Review of a minibinder against an AAA-type ATPase core domain

The starting design was an 81-residue minibinder that lay against its target, an ATPase AAA-type core domain-containing protein, mainly through one strand and one helix.

Target sequence: MSVTIDLHRKTFCMFGLRGTGKSTNANFICNSFGRKALVYDTLDEVPINAKYDSYLPKVRNSSPELETVIRKVKNSHYELFLIDEANRYCPSKPSPLPQEVADINDQCRHYNLALGYIARRPCQLNQDLTELADYLIIYHLKGKADIQYLNNLSQGLGKAVLILKKYQFILVMPDRSFKLMHEIEPDKLWLKRADAHIKGVSSHDR

Starting sequence: MVLEPHIYKFPEVPLAEVLNPVAPYARSLFVQYVEAEDAGDLERAERLRKMAIKALEKDLAETKDPEDRESKKRILMYLNM

A model of the two together, with the target as the first chain:
Amino acid sequence: MSVTIDLHRKTFCMFGLRGTGKSTNANFICNSFGRKALVYDTLDEVPINAKYDSYLPKVRNSSPELETVIRKVKNSHYELFLIDEANRYCPSKPSPLPQEVADINDQCRHYNLALGYIARRPCQLNQDLTELADYLIIYHLKGKADIQYLNNLSQGLGKAVLILKKYQFILVMPDRSFKLMHEIEPDKLWLKRADAHIKGVSSHDR
Amino acid sequence: MVLEPHIYKFPEVPLAEVLNPVAPYARSLFVQYVEAEDAGDLERAERLRKMAIKALEKDLAETKDPEDRESKKRILMYLNM
């Protein structure tokens, strides 16, 4: 049995520790958008041969630099903007969201833009992003504070994270119901790949 | 042209598959516990929780496969929350 979601003009968060499969899923989503995806590559981990675009930050943990890139994304061809280590720019309350992040998060549909926020721990990310997201993708977590936070977000959610096998994840829907998912294999997610070869897109194979 | 862009299908893991490494008796107690908890039958849920913990501890003690042991430890952690 499978669950189908549509990320077009949606926001989502991805949470998980190292080695959980989080980056494989993120890479798969970005590959499906191709050159319409831009990754804010906080950790310099996007491969040279990636099928999507990346921006390598010049200033460590700079929210002003991120805001400059957001302004450019608003006037671009991108349909996905994915911020790696988003907690570095959007720390948990009481820190406010950077103004451009708050604005684009509210207006992503206007700009035909999907927004993804990646963090290792949900407790580190500004809660407005988690609370307002259309979807949450949650890999295994160890900390009791993170488990408690997730239980408070949706009844039983943190408990469900405890029983994840390696590479499994929890998919949280907009109504905050959630389901346990099998590992994403790099080549096996159903993609719009056959459908993404749009016969009407005439000129640029980049 | 009409396309279904950005649509993703994720294969779901049923509860029975999660419990697959767990011995049948402990598995049955865990399922009954979850059902009692969902029904709001708190006294029955607590009895089943304690029974499931004991049964799973015995199951874990007899388990040698490292992956199966880890799964059972995580289910024990769930029961003890």
């Amino acid at each position: 049995m499978s669950v189908t979601i549509d990320l077009h003009r949606k926001t989502f968060c991805m949470f998980g520790l190292r080695g959980t499969g989080k980056s494989t899923n993120a890479n798969f989503i970005c590959n499906s958008f191709g050159r319409k995806a831009l990754v804010y590559d906080t950790l310099d981990e996007v491969p040279i041969n990636a099928k999507y675009d990346s921006y390598l930050p010049k200033v460590r943990n700079s929210s002003p630099e991120l805001e400059t890139v957001i302004r450019k994304v608003k006037n671009s061809h991108y349909e996905l903007f994915l911020i790696d280590e988003a907690n570095r720019y959007c720390p948990s309350k009481p820190s406010p969201l950077p103004q451009e992040v708050a604005d684009i998060n509210d207006q992503c549909r206007h700009y035909n833009l999907a927004l993804g926020y990646i963090a290792r721990r949900p407790c580190q990310l500004n809660q407005d992003l988690t609370e307002l997201a259309d979807y949450l993708i949650i890999y295994h977590l160890k900390g009791k504070a993170d488990i408690q936070y997730l239980n408070n977000l949706s009844q039983g959610l943190g408990k469900a994270v405890l029983i994840l096998k390696k590479y499994q994840f929890i998919l949280v829907m907009p109504d905050r119901s959630f389901k346990l998912m099998h590992e994403i294999e790099p080549d096996k997610l159903w993609l719009k790949r056959a459908d993404a070869h749009i016969k009407g897109v005439s000129s640029h194979d980049r | 042209m009409v396309l279904e862009p950005h649509i993703y299908k994720f294969p779901e893991v049923p509860l029975a598959e999660v419990l697959n490494p767990v011995a049948p008796y402990a598995r049955s107690l865990f399922v009954q516990y979850v059902e009692a908890e969902d029904a709001g039958d708190l006294e029955r849920a607590e009895r089943l929780r304690k029974m499931a913990i004991k049964a799973l501890e015995k199951d874990l003690a007899e388990t040698k496969d490292p992956e199966d042991r880890e799964s059972k430890k995580r289910i024990l952690m769930y029961l003890n929350m």

The binder's second strand and flanking loops, from His6 to Val13, formed backbone hydrogen bonds with the target's N-terminal segment and its strand around Leu180 to His182. The binder's fourth helix rested on the target's Lys159, Leu162 and Ile163.

All structures and binding effects described here were computed, not measured. Each mutant was built on and compared with the template, meaning the best design up to that point.

1. Tryptophan went in place of Phe10, and isoleucine in place of Met81. Phe10, on the second strand, sat among the target's Ile5, Phe169, Leu171, Met181 and Ile184; the terminal Met81 touched target Ile147, Lys159 and Leu162. Essentially no effect on affinity was expected, and the template stayed. Trp10 gained target Ile29 and Ile137 but lost Met181, while Ile81 lost target Ile147, so gains and losses may have cancelled.

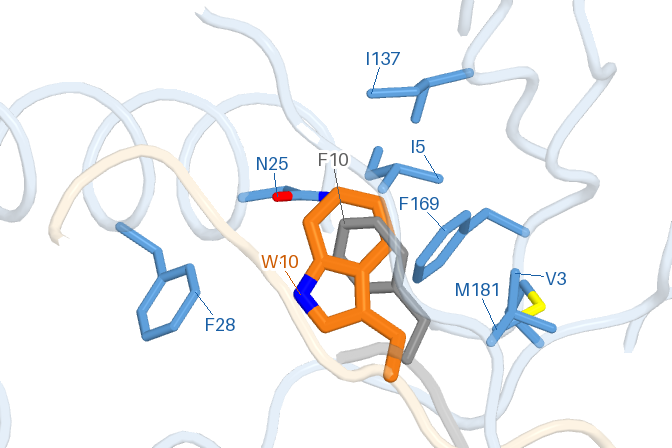
Tryptophan (orange) in place of Phe10 (gray), with target residues in blue, including Ile5, Ile137 and Phe169. These views use one predicted model apiece and draw its polar contacts as dashes; the text counts only contacts that most of the models share.

2. Methionine was tried in place of Phe10, in the same hydrophobic pocket. This mutant's engagement with the target likely faded, and the swap was dropped. Its position could not be modelled reliably, but in this template a flexible chain may have filled the pocket less well than a ring.

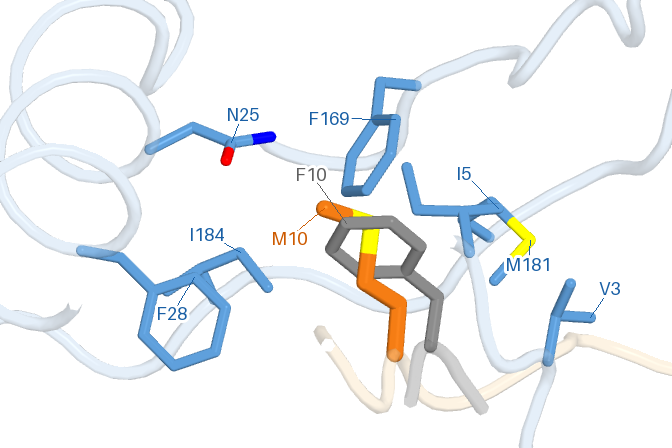
Methionine in place of Phe10, near target Ile5, Phe169 and Met181.

3. Asparagine went in place of Ile7, a second-strand residue lying against the target's Asp6. As modelled, the swap appeared to impair binding severely, and it was rejected. No dependable bound structure emerged. Isoleucine favors strand geometry far more than asparagine does, so the backbone pairing on either side may have suffered.

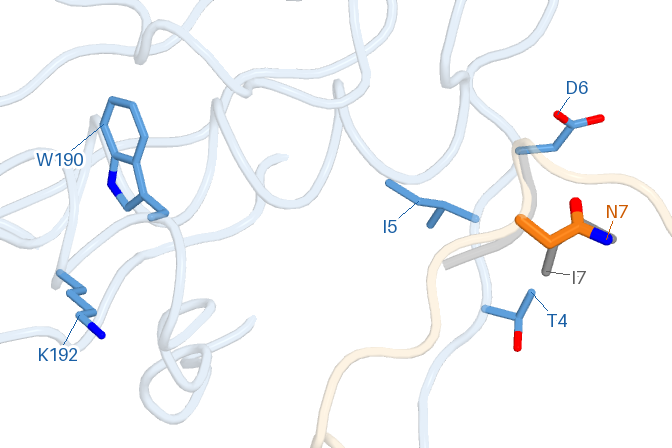
Asparagine in place of Ile7, near target Thr4, Ile5 and Asp6.

4. Leucine went in place of Phe10, whose ring lay against target Ile5, Phe169 and their neighbors. Following this swap, the binder was predicted to bind less tightly, so phenylalanine stayed. The new contacts were uncertain. Leucine is hydrophobic but smaller, and may have left space unfilled in this setting.

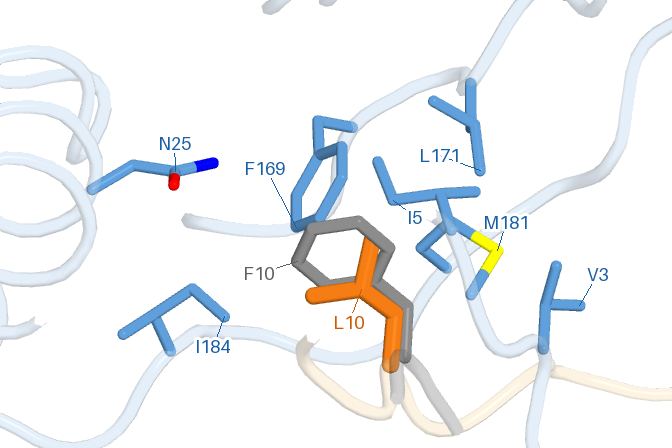
Leucine in place of Phe10, near target Ile5, Phe169 and Leu171.

5. Leucine was put in place of Glu17, which reached from the first helix to hydrogen-bond with the target's His182. The predicted effect on affinity was detrimental, and the template was unchanged. The complex could not be placed with confidence, although leucine's inability to form that bond offered a plausible reason.

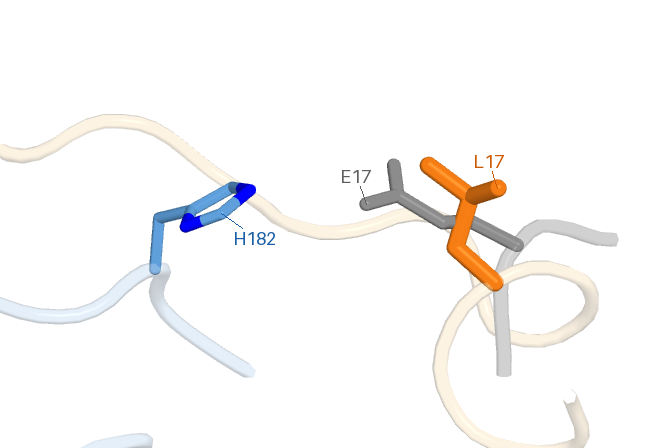
Leucine in place of Glu17, beside target His182.

6. Aspartate went in place of Glu12, and leucine in place of Val13. These loop residues made backbone bonds to target Met1 and Leu180, respectively, and lay along target Lys179 to His182. Engagement likely remained steady, and neither swap was kept. Both backbone bonds survived. Asp12 formed a salt bridge with target Lys179 and a backbone bond to His182 but left Met181, while Leu13 added target Gln168. The preserved pairing may explain the tolerance.

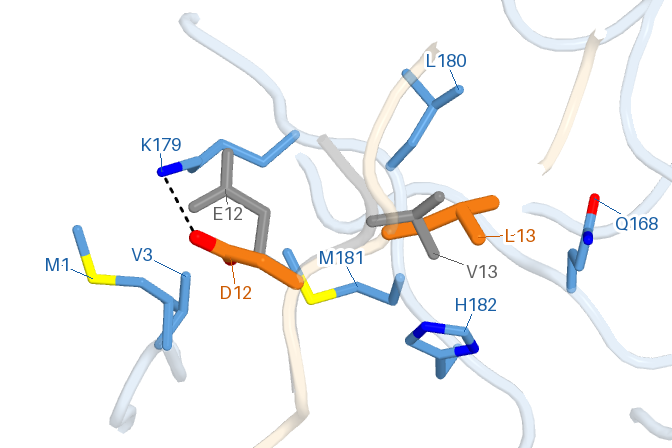
Aspartate and leucine in place of Glu12 and Val13, near target Met1, Gln168 and Lys179 to His182.

7. Glutamate went in place of Tyr33, a second-helix residue that only grazed the target's Lys159. In the model, this appeared to impair binding greatly, and tyrosine was retained. No reliable arrangement was found, and so slight a contact did not explain the loss. The ring may have supported the binder's own fold.

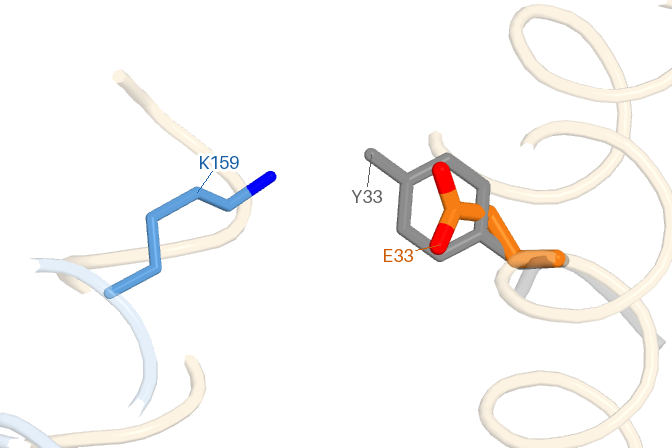
Glutamate in place of Tyr33, overlaid on the template's pose near target Lys159.

8. Aspartate went in place of Glu4, a first-strand residue without lasting target contact, and isoleucine in place of Tyr33, near target Lys159. Following these swaps, the binder was predicted to bind far less tightly, and both were discarded. Its placement was unresolved. Neither swap was isolated, but together with mutant 7 the result suggested a need for tyrosine's shape that hydrophobicity alone could not meet.

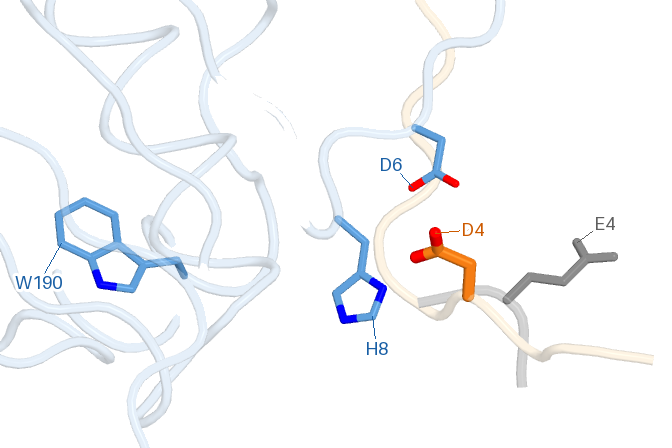
Aspartate in place of Glu4, with target Asp6, His8 and Trp190.

9. Glutamate went in place of Arg74, and isoleucine in place of Met81. Arg74, on the fourth helix, hydrogen-bonded to the target's His140 and Leu164 backbone and touched Leu162; Met81 met target Ile147, Lys159 and Leu162. The computed effect on affinity was detrimental, so the template stood. No trustworthy contacts were available. Lost hydrogen bonds, the added negative charge or the branched terminal residue could each have contributed.

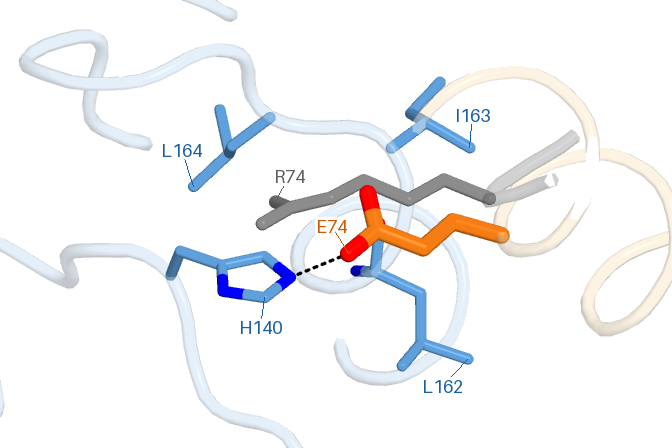
Glutamate in place of Arg74, near target His140, Leu162 and Leu164.

10. Asparagine alone went in place of Arg74, which had contacted target His140, Leu162 and Leu164. Engagement likely intensified, and this mutant became the template. Asn74 kept only the contact with target Leu162. Elsewhere, binder Glu70 gained a salt bridge with target Lys142, and binder Phe10 lost target Leu171. A short, neutral side chain may have let the helix settle and freed Glu70 to pair.

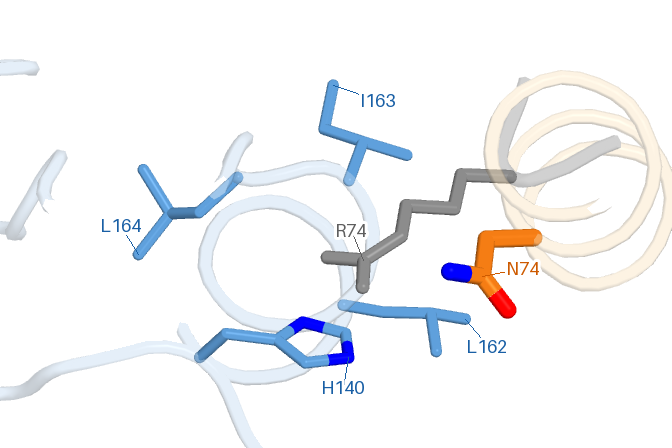
Asparagine in place of Arg74, near target His140, Leu162 and Leu164.

11. Lysine went in place of Pro5, a loop residue that brushed the target's Ser32 and Phe33. The modelled swap appeared to impair binding and was not kept. Lys5 found no stable partner, and two hydrogen bonds disappeared: binder His6 to target Asp6, and binder Tyr8 to the backbone of target Ile29. Lysine may have shifted the loop and adjoining strand.

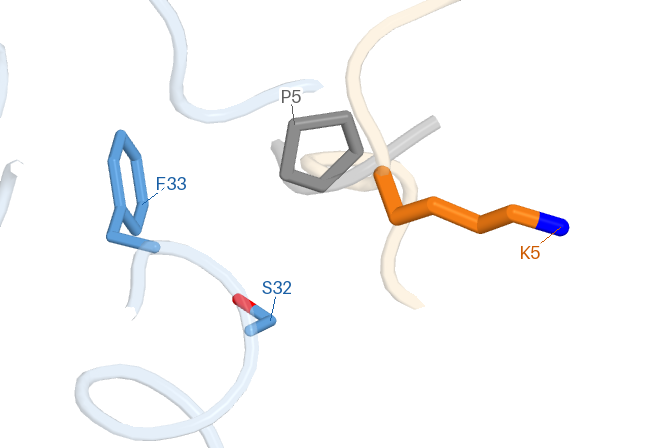
Lysine in place of Pro5, with target Ser32 and Phe33.

12. Glutamate was next put in place of Pro5, beside the same two target residues. Following this swap, the binder was expected to bind about as tightly as the template, which was retained. Glu5 lightly touched target Ser32. Proline's rigidity therefore seemed dispensable, and lysine's cost may have come from its charge or length.

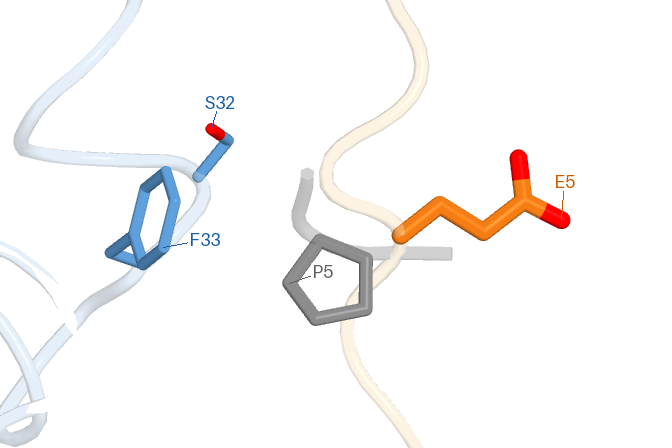
Glutamate in place of Pro5, with target Ser32 and Phe33.

13. Glycine went in place of His6, a loop residue that hydrogen-bonded to target Asp6, paired with the Leu7 backbone and leaned on His8 and Phe33. The predicted effect on affinity was beneficial, and the swap joined Asn74 in the template. Of those contacts, Gly6 kept only the backbone pairing. However, binder Val2 now reached target Phe28 and Ser32, and the backbone of binder Pro5 bonded to target His8. Glycine's small size and flexibility probably let the N-terminal segment lie closer.

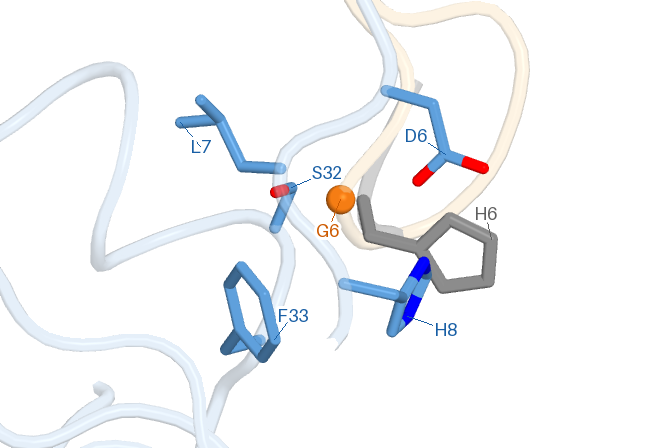
Glycine in place of His6, near target Asp6, Leu7, His8 and Phe33.

14. Glutamine went in place of both Asn20, a loop residue skimming target Lys165, and Tyr78, which lay on target Lys159 and Ile163 from the fourth helix. Engagement likely faded, and neither swap was adopted. Gln20 made no lasting contact; Gln78 kept both partners and bonded to the Lys159 backbone. Binder Asn74 gained a hydrogen bond to target His140, but binder Met81 lost target Lys159. The polar gains may not have repaid the lost ring, though either swap could have been responsible.

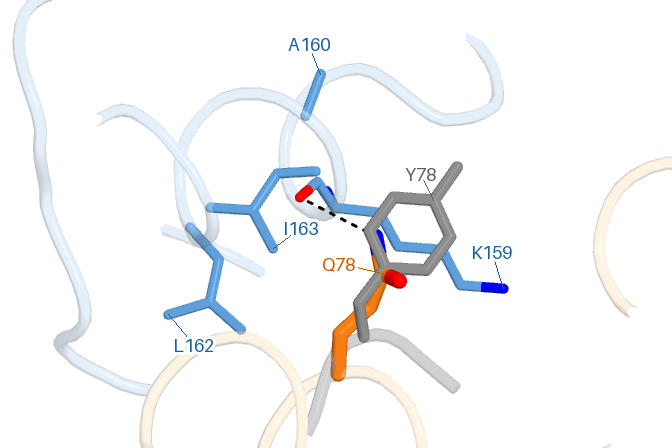
Glutamine in place of Tyr78, near target Lys159, Ala160 and Ile163.

15. Alanine went in place of both Asp38, a second-helix residue with no persistent target contact, and Ile75, a fourth-helix residue resting on target Ile163. As modelled, the pair appeared to enhance binding, and both entered the template. Ala38 still had no steady partner, and Ala75 scarcely reached Ile163. The backbones of binder Val18 and Asn20 gained bonds to target Lys165, which lost contact with binder Pro21, and binder Glu12 met target Val3. Reduced bulk or alanine's helical preference may have reseated the binder, but neither swap could be credited alone.

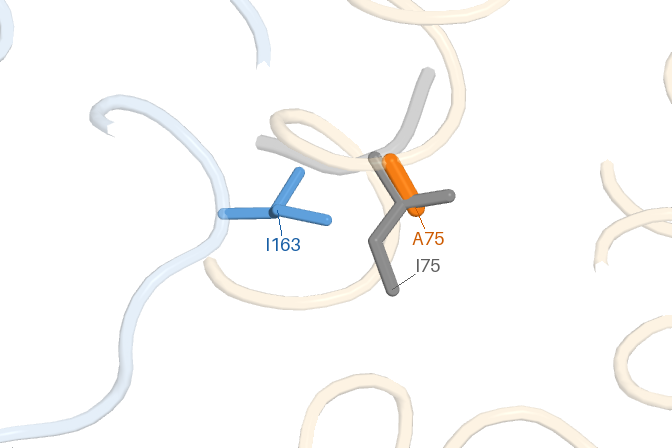
Alanine in place of Ile75, beside target Ile163.

16. Leucine went in place of both Tyr8 and Phe10 on the second strand. Tyr8 touched target Ile5, Leu7 and Phe28 and hydrogen-bonded to Ser32 and the Ile29 backbone; Phe10 occupied its hydrophobic pocket. Following these swaps, the binder was predicted to bind about as tightly, and the template stayed. Both leucines kept their backbone pairing and touched target Ile5 and Phe28, and binder Leu15 gained target Leu180. The tyrosine's side-chain bonds, binder Val2's contacts and binder Glu12's salt bridge to target Lys179 were lost. These contacts did not explain why Leu10 was tolerated here, unlike in mutant 4.

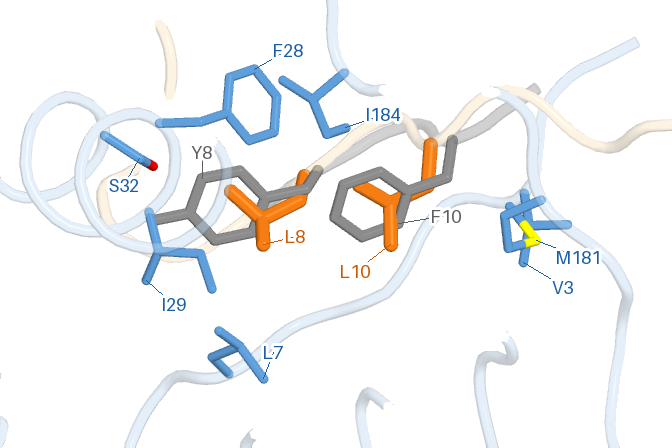
Leucine in place of Tyr8 and Phe10, near target Leu7, Phe28, Ile29 and Met181.

The best design overall was mutant 15, carrying glycine in place of His6, alanine in place of Asp38 and Ile75, and asparagine in place of Arg74. It was predicted to bind far better than the start, with a confidently modelled interface.

Final sequence: MVLEPGIYKFPEVPLAEVLNPVAPYARSLFVQYVEAEAAGDLERAERLRKMAIKALEKDLAETKDPEDRESKKNALMYLNM

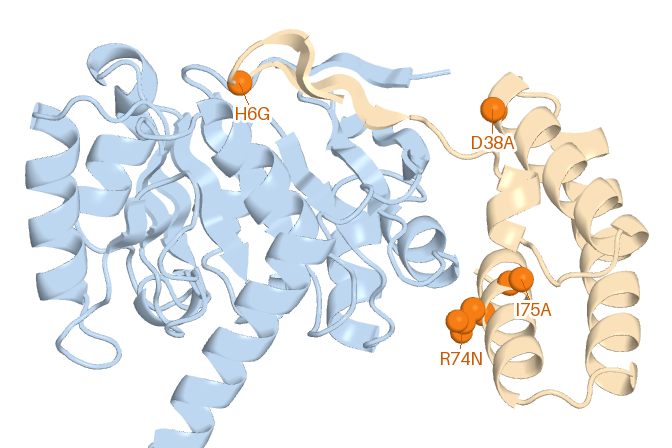
The final complex, with the target pale blue, the binder pale orange and side chains that differ from the start as orange spheres.

The predictions favored a binder whose residues 6 to 13 paired with the target's backbone, with glycine at 6, strand-forming isoleucine at 7, and large hydrophobic side chains at 8 and 10 around target Ile5 and Phe28. An aromatic ring was the safer choice at 10, since leucine held up only alongside Leu8 in a later template. On the fourth helix, they favored short, neutral Asn74, acidic Glu70 opposite target Lys142, and the bulky Met77, Tyr78 and Met81 over target Lys159 to Ile163. Alanines at binder positions 38 and 75 were favored as a pair.

The predictions argued most strongly against asparagine at binder position 7 and against replacing Tyr33, despite its minimal contact. They also disfavored lysine at 5, methionine at 10, leucine at 17, and the combinations of Glu74 with Ile81 and Gln20 with Gln78.